# Minibinder mutations against an anti-sigma factor antagonist

The target is a bacterial anti-sigma factor antagonist.

Target sequence: MLEDELTVNIRQRDGVAVIDLIGDVTTFAEEKINNAYRQVTARGERFILFNFRQNDYINSAGIAILIGIVTEVNQNGQRLAVSGLSPHFQKIFRMVGLAQYAEIYQTEDEAISAFRRLNTLE

Starting binder sequence: GPAARAAAISQDHKIIVGMMKKVVAQIKNKDVRKKLAKRVGELDAATPGQRAEAHRKLQEAYEQNKGKIEPRLVALLMAFLYAMGKVLAKQ

Structure prediction before any mutation:
Amino acid sequence: MLEDELTVNIRQRDGVAVIDLIGDVTTFAEEKINNAYRQVTARGERFILFNFRQNDYINSAGIAILIGIVTEVNQNGQRLAVSGLSPHFQKIFRMVGLAQYAEIYQTEDEAISAFRRLNTLE
Amino acid sequence: GPAARAAAISQDHKIIVGMMKKVVAQIKNKDVRKKLAKRVGELDAATPGQRAEAHRKLQEAYEQNKGKIEPRLVALLMAFLYAMGKVLAKQ
Repeated sequence: MLEDELTVNIRQRDGVAVIDLIGDVTTFAEEKINNAYRQVTARGERFILFNFRQNDYINSAGIAILIGIVTEVNQNGQRLAVSGLSPHFQKIFRMVGLAQYAEIYQTEDEAISAFRRLNTLE
Repeated sequence: GPAARAAAISQDHKIIVGMMKKVVAQIKNKDVRKKLAKRVGELDAATPGQRAEAHRKLQEAYEQNKGKIEPRLVALLMAFLYAMGKVLAKQ
């Protein structure tokens, strides 16, 4: 039996699809993360937040998963943000250019507030 | 349609090449940096039909030189090569 260390929850908050990523993001996370993204996209969600919780580590496979999501978000005309990343992974996201495609916030509340402002500026 | 799909794949290709360029530019070893930058440039300029071969050549250069690359950058380049492979598989 394969144990998956990452728990993925889908929530709706103020017009934003919130995908909680609880734990480390490694090779075994791919199907869970992709399934959550596909579910919210199939529902027509335009604003997506990956909310990292209890996350100490994202390996190279985890980065590759997130790059794949970024390409899908861009193709689907969605807006993507992340919250709860450690300062170390925030630096990695900026260094590789992921921050151009996924806005980085310290907390879920900050990300939701930012999306609310974007939604009203239409 | 087929044209819309090709355009989407080309856009994904550009995104990942852009990230590769940023990481390759940080390689300290000048000879390795030049070798990998050349292969990234070839992948960048490749037509859709040329992308698989350009990707293979970049992967080969990465494998031959990764022992001379900072470990943090090795991990990131591995992620980009994998992500590019997934994009090109959609062609």

All structures and changes in binding here come from computation, not measurement.

## Round 1: R72D

R72, on binder helix 4, lies against target M95. What does reversing its charge with R72D do?

Result: The mutation is predicted to improve binding and enters the running best. D72 has no steady partner, binder L76 gains target I63, and binder A8 loses its packing against target Q75. Aspartate may better suit a region bearing the target's positive K91 and R94, though no direct contact shows this.

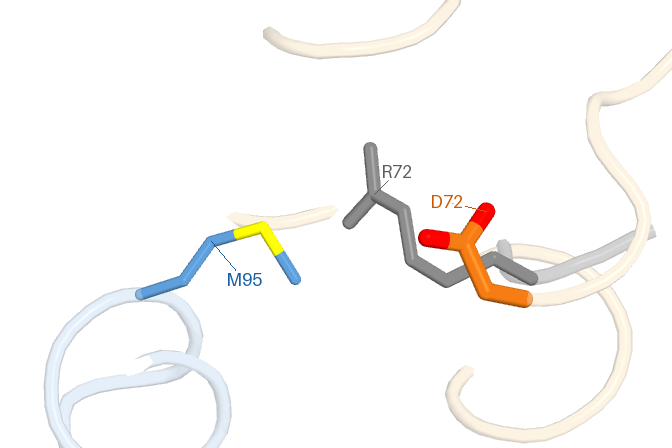
R72D near target M95, with the old side chain gray, the new one orange and the target's residues blue. Throughout, dashed lines are the polar contacts of just the one model drawn; the discussion ignores those that don't recur across predictions.

## Round 2: K22V + K86E

Binder K22, on helix 1, hydrogen-bonds to target Q100, and K86, on helix 4, forms a salt bridge with target E30. What happens when they become valine and glutamate?

Result: The variant scores far below the running best and cannot be placed reliably on the target. E86 probably repels target E30, and valine cannot make the side-chain hydrogen bond, but either mutation could be responsible.

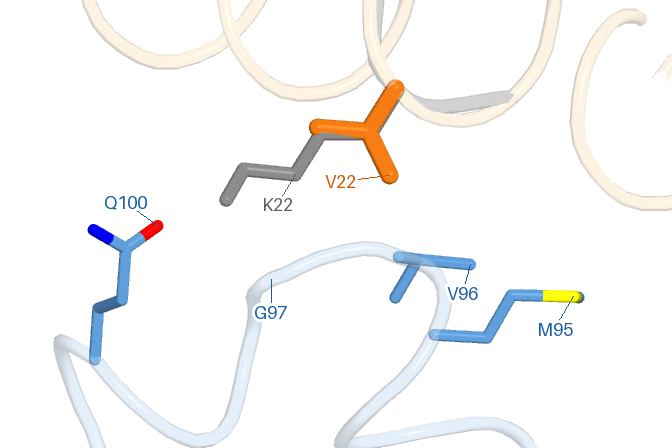
K22V, with the variant laid onto the earlier design's pose, beside target M95, V96, G97 and Q100.

## Round 3: I15Q

I15, on binder helix 1, rests against target N74 and Y101. How does glutamine fare here?

Result: Predicted binding is greatly reduced, and no dependable bound arrangement emerges. A polar amide is probably a poor substitute for hydrocarbon against the target's tyrosine ring.

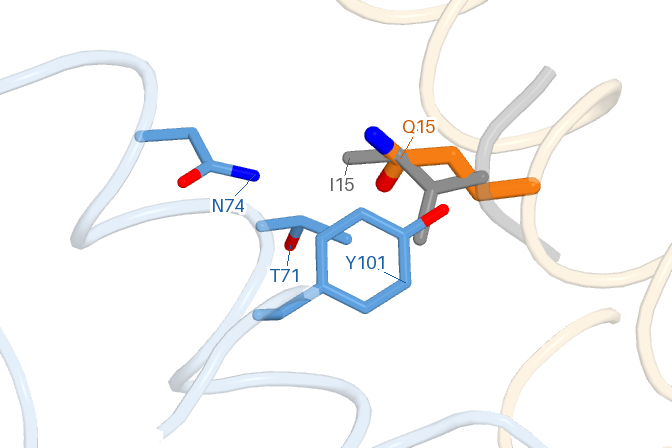
I15Q beside target T71, N74 and Y101.

## Round 4: A8T + I15L

On binder helix 1, A8 makes a backbone hydrogen bond to target Q75, while I15 meets target N74 and Y101. What follows from threonine and leucine at these positions?

Result: The pair is predicted to impair binding severely. T8 touches Q75 without the hydrogen bond, L15 keeps only Y101, and binder K22 loses its bond to target Q100. Isoleucine's particular shape may matter, although A8T could share the blame.

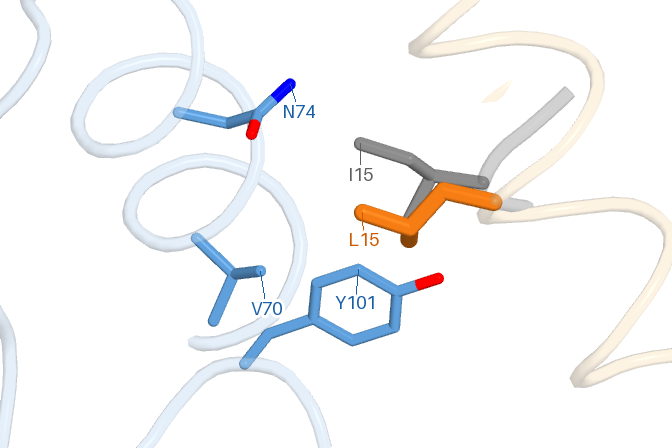
I15L with target V70, N74 and Y101.

## Round 5: L76M + M78K

On binder helix 4, L76 sits among target I63, I92 and V96, and M78 contacts target S60. What do methionine at 76 and lysine at 78 change?

Result: Predicted binding is essentially unchanged, so the running best stays. M76 trades target I63 for M95, K78 still meets S60, and binder K22 moves its hydrogen bond from target Q100 to the R94 backbone. Methionine presumably preserves the nonpolar fit, while lysine's charge may reach water.

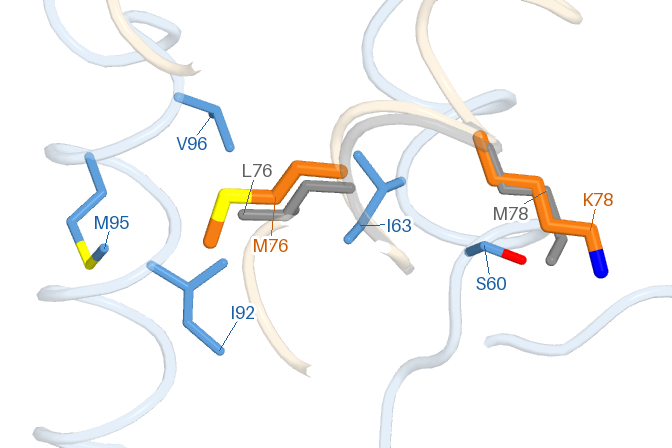
L76M + M78K among target S60, I63, I92, M95 and V96.

## Round 6: A75L

A75, on binder helix 4, only grazes target S60. Does a longer nonpolar side chain make a difference?

Result: The variant scores about level with the running best and is not kept. L75 reaches target N59, S60 and I63, while binder M19, Q26 and D72 gain contacts with target V96, the M95 backbone and I92, respectively. These added contacts leave the flat outcome unexplained.

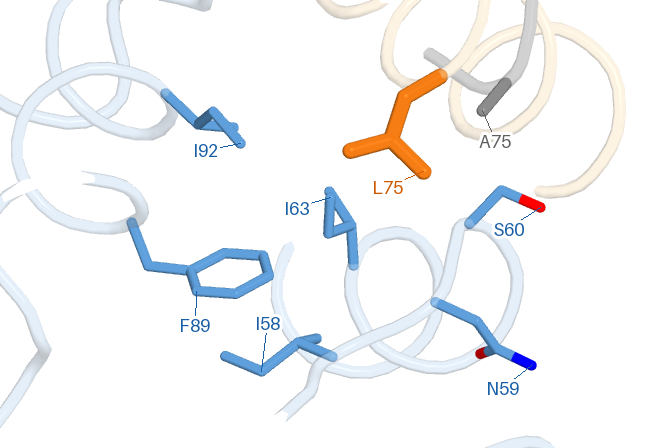
A75L with target I58, N59, S60, I63, F89 and I92.

## Round 7: L76F

Binder L76 occupies the nonpolar patch formed by target I63, I92 and V96. How does an aromatic ring compare?

Result: Predicted binding hardly changes, and leucine stays. F76 keeps those partners and adds target F93. Binder I16 and K22 gain target T71 and V96, respectively, but binder M19 loses target Y101. Given the methionine variant too, this patch seems to accept several hydrophobic shapes.

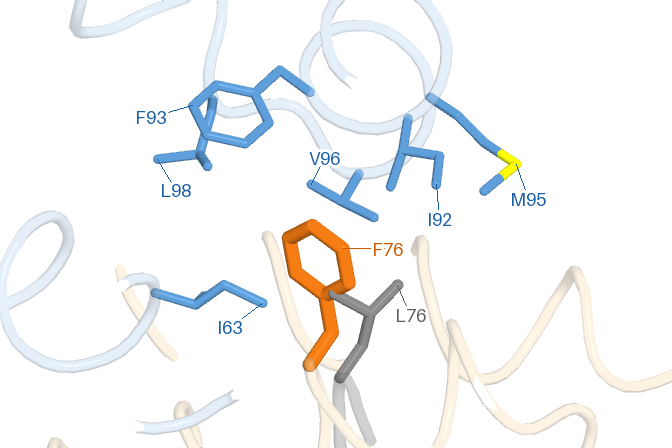
L76F among target I63, I92, F93, M95, V96 and L98.

## Round 8: A79Y

A79, on binder helix 4, faces target S60, I63 and A64. What is the effect of tyrosine here?

Result: A79Y is predicted to diminish binding sharply, leaving the binder's placement uncertain. The helices probably approach too closely here to admit a large ring.

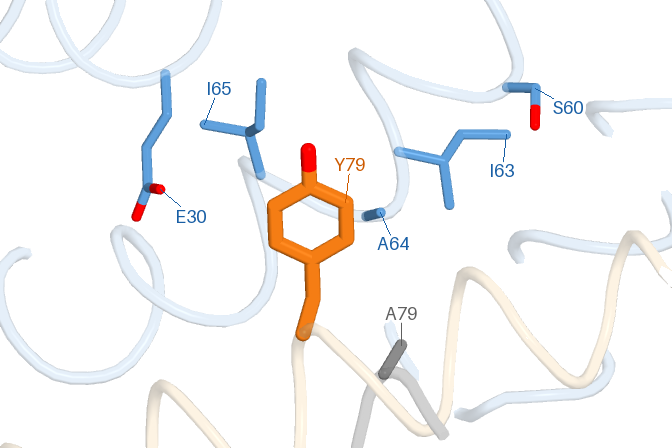
A79Y with target E30, S60, I63, A64 and I65.

## Round 9: A75L + Y82I

Binder A75 brushes target S60, and Y82, two turns along helix 4, leans on target A64. What happens with leucine and isoleucine together?

Result: The pair scores far above the running best, and both mutations are carried forward. L75 meets target N59, S60 and I63, with a backbone hydrogen bond to S60, and I82 covers S60 and A64. The gains at binder M19, Q26 and D72 from round 6 return, while binder A79 loses target A64.

Since A75L alone is neutral, Y82I makes the difference, though it may need L75 beside it. Replacing the bulky ring perhaps lets the helix seat more snugly.

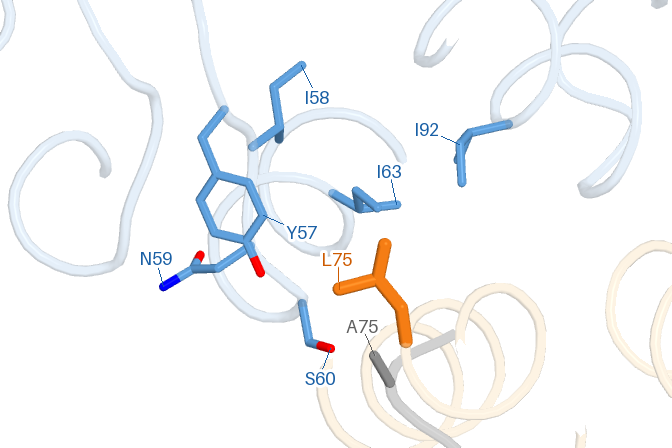
A75L beside target Y57, I58, N59, S60, I63 and I92.

## Round 10: M19L + D72N

M19, on binder helix 1, spans target I67, V96, L98 and Y101, and binder D72 now touches target I92 and M95. How do leucine and asparagine compare?

Result: Predicted binding is reduced, and the pair is dropped. L19 retains only Y101, whereas N72 keeps its partners. Losing methionine's reach is a likely cause, but removing the negative charge may also contribute.

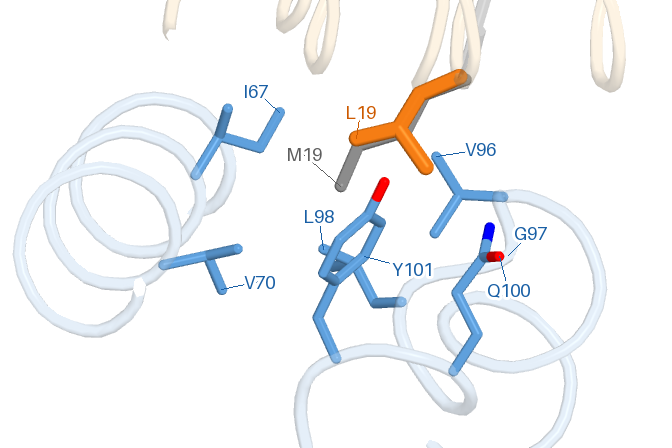
M19L among target I67, V70, V96, G97, L98, Q100 and Y101.

## Round 11: F80L

F80, on binder helix 4, presses against target I67 and V96. What does the smaller leucine do?

Result: F80L is predicted to boost binding and joins the running best. L80 holds the same partners, while binder K22 gives up its bond to target Q100 and settles along target M95, V96 and G97. Less bulk may let helix 1 fit better against this stretch.

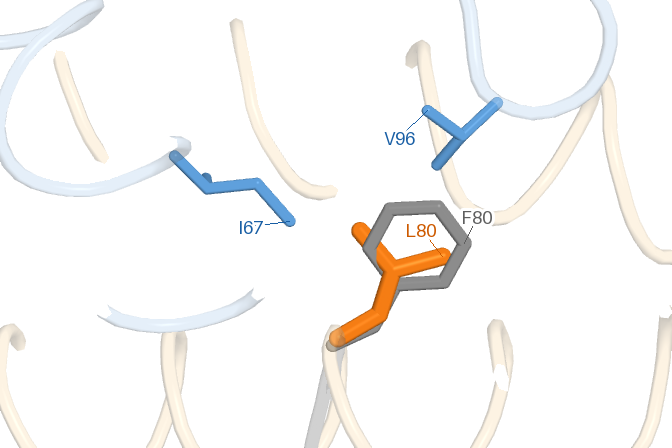
F80L against target I67 and V96.

## Round 12: Q11S + L76D

Q11, on binder helix 1, skims target N74 and Q75, while binder L76 contacts target I63, I92, M95 and V96. What comes of serine and aspartate here?

Result: The variant scores far below the running best. S11 has no lasting contact, D76 exchanges the nonpolar patch for a salt bridge to target K91, and binder K22 loses target M95 and V96. The bridge probably cannot repay the lost hydrophobic burial, though Q11S is not tested separately.

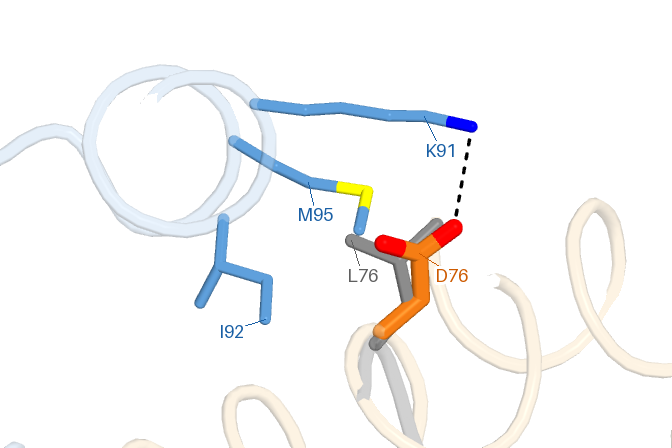
L76D, with the old binder laid onto the new pose, near target K91, I92 and M95.

## Round 13: L75F

Binder L75 lies across target N59, S60, I63 and I92, with a backbone hydrogen bond to S60. How does phenylalanine fare?

Result: Predicted binding is about the same, so L75 remains. F75 preserves these contacts and adds target I58, but binder L76 loses target I63 and I92, and binder K22 loses target V96. The gain and losses may cancel.

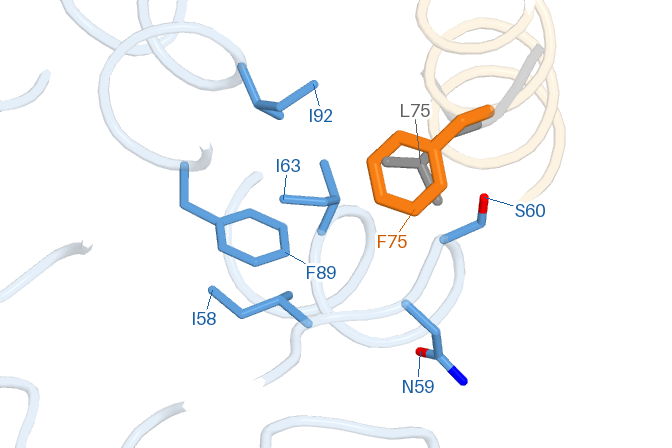
L75F with target I58, N59, S60, I63, F89 and I92.

## Round 14: D12E + I16M

On binder helix 1, D12 touches target T71 and hydrogen-bonds to target Q75, and I16 meets target I67. What does lengthening both side chains do?

Result: The pair scores roughly even with the running best and is set aside. E12 bonds to T71 instead, M16 keeps I67, and binder D72 gains a hydrogen bond to target H88. Each replacement conserves its position's chemistry, which may explain the tolerance.

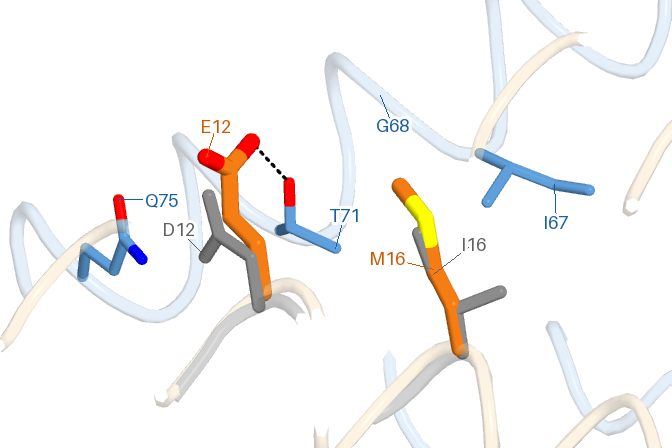
D12E + I16M beside target I67, G68, T71 and Q75.

## Round 15: Q11H + K86H

Binder Q11 lightly contacts target N74 and Q75, and binder K86 pairs with target E30. What if both become histidine?

Result: Predicted binding is effectively unchanged, and neither is kept. H11 hydrogen-bonds to N74 and rests on Q75, H86 scarcely reaches E30, and binder D72 bonds to target H88. Either the new contacts offset the lost salt bridge, or that bridge contributes little.

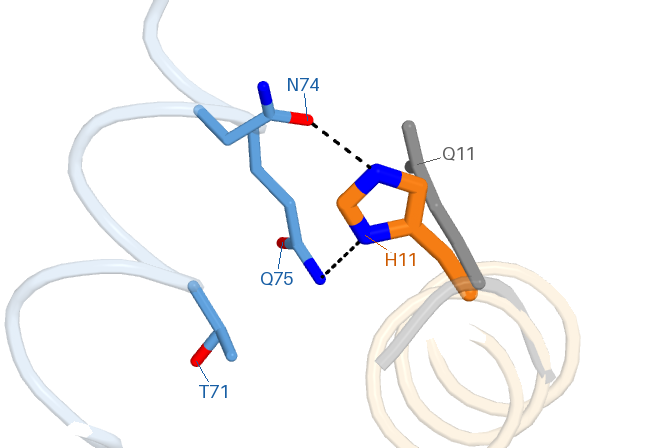
Q11H near target T71, N74 and Q75.

## Round 16: K22L + A79H

Binder K22 runs along target M95, V96 and G97, while binder A79 sits against target S60 and I63. How do leucine and histidine affect the design?

Result: Together they are predicted to impair binding greatly. L22 makes only glancing contacts, while H79 hydrogen-bonds to S60 and touches target A64. Binder I16, M19 and D72 lose target I67, V96 and I92, respectively. Bulk at 79 may wedge the proteins apart, consistent with round 8, though K22L could contribute.

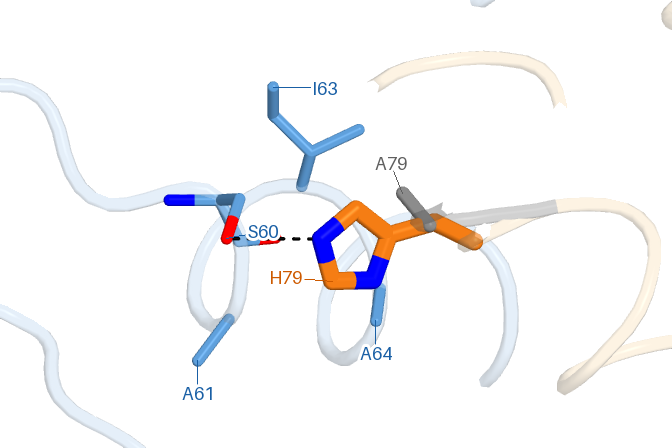
A79H against target S60, A61, I63 and A64.

## Round 17: Q26K

Q26, on binder helix 1, hydrogen-bonds to the backbone of target M95. What does lysine do in its place?

Result: Predicted binding barely moves, and Q26 stays. K26 touches M95 without the bond, binder K22 loses target M95 and V96, and binder D72 also loses M95. These contacts appear to carry little weight.

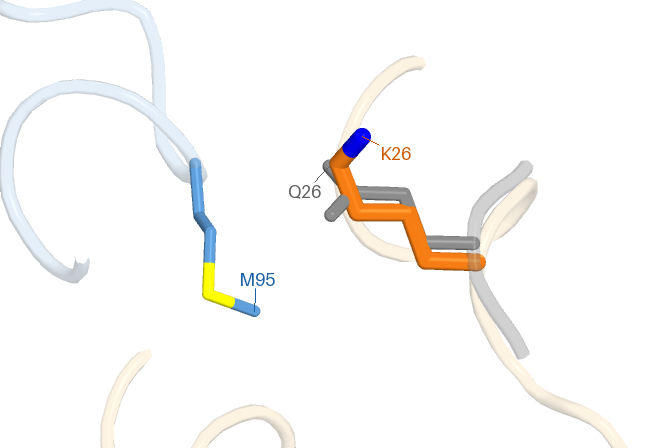
Q26K beside target M95.

## Round 18: L73F + L75I

On binder helix 4, L73 touches target M95, and L75 covers target N59, S60, I63 and I92. What follows from phenylalanine and isoleucine?

Result: The variant scores close to the running best, which stands. F73 keeps M95, while I75 retains only S60, including the backbone hydrogen bond. Binder I16 and A79 gain target T71 and A64, respectively, perhaps compensating.

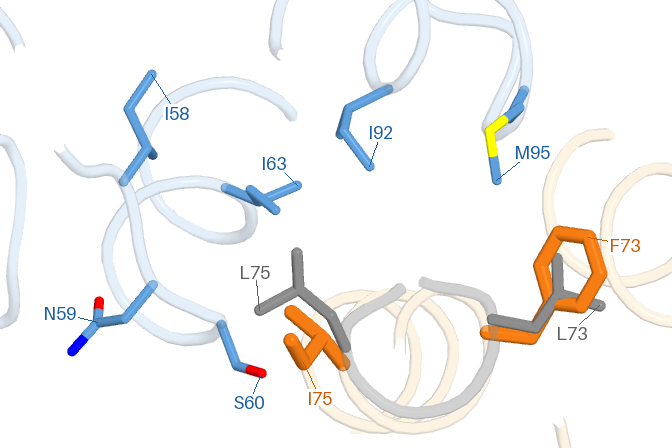
L73F + L75I with target I58, N59, S60, I63, I92 and M95.

## Round 19: D12S + M78E

Binder D12 touches target T71 and bonds to target Q75, and binder M78 rests on target S60. How do serine and glutamate compare?

Result: Predicted binding is nearly unchanged, and the pair is not adopted. S12 hydrogen-bonds to both T71 and Q75, while E78 just brushes S60. Hydrogen bonding may matter more than charge at 12, and 78 seems peripheral.

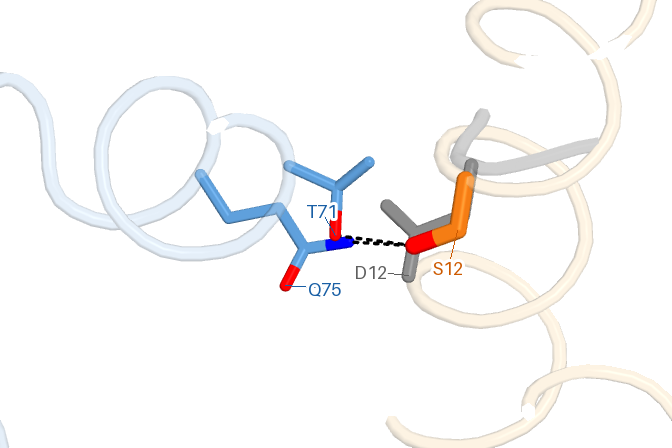
D12S with target T71 and Q75.

## R72D + A75L + F80L + Y82I

The best design overall is the running best from round 11. It carries these four mutations, all on helix 4, and scores far above the start, with a confidently predicted interface.

Final binder sequence: GPAARAAAISQDHKIIVGMMKKVVAQIKNKDVRKKLAKRVGELDAATPGQRAEAHRKLQEAYEQNKGKIEPDLVLLLMALLIAMGKVLAKQ

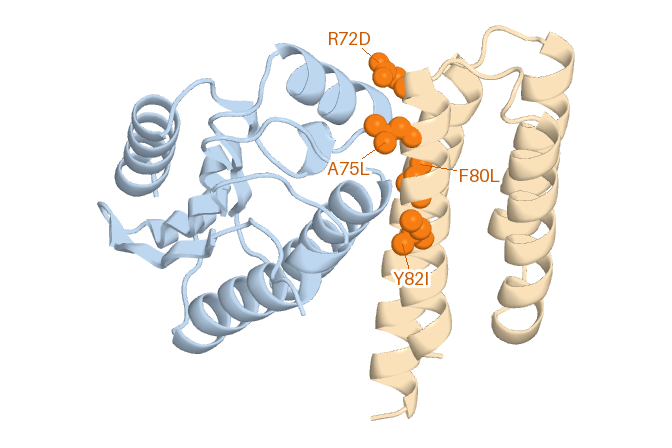
The whole final complex, with the target pale blue, the binder pale orange and side chains that differ from the start as orange spheres.

## What this target wants from a binder

The predictions favor two helices covering the target's nonpolar surface around I63, I67, I92, M95, V96 and Y101. On binder helix 1, they favor isoleucine at 15 and a long, flexible methionine at 19, although M19 is changed only in a pair. On helix 4, they favor a hydrophobic residue at 76, tiny alanine at 79, and aliphatic over aromatic side chains at 80 and 82. I82 is tested only with a large nonpolar residue at 75, where leucine, phenylalanine and isoleucine variants fare alike.

Around this core, the predictions prefer aspartate to arginine at binder position 72 and accept several hydrogen-bonding side chains at 12. Positions 26 and 78 appear permissive.

The changes to avoid, by these predictions, are polarity at 15, bulk at 79, an acid in the hydrophobic patch at 76, and possibly an acid at 86 facing target E30. The last two rest on paired mutations. Extra contacts alone do not reliably improve predicted binding, and side chains that let both helices sit closely seem to matter more.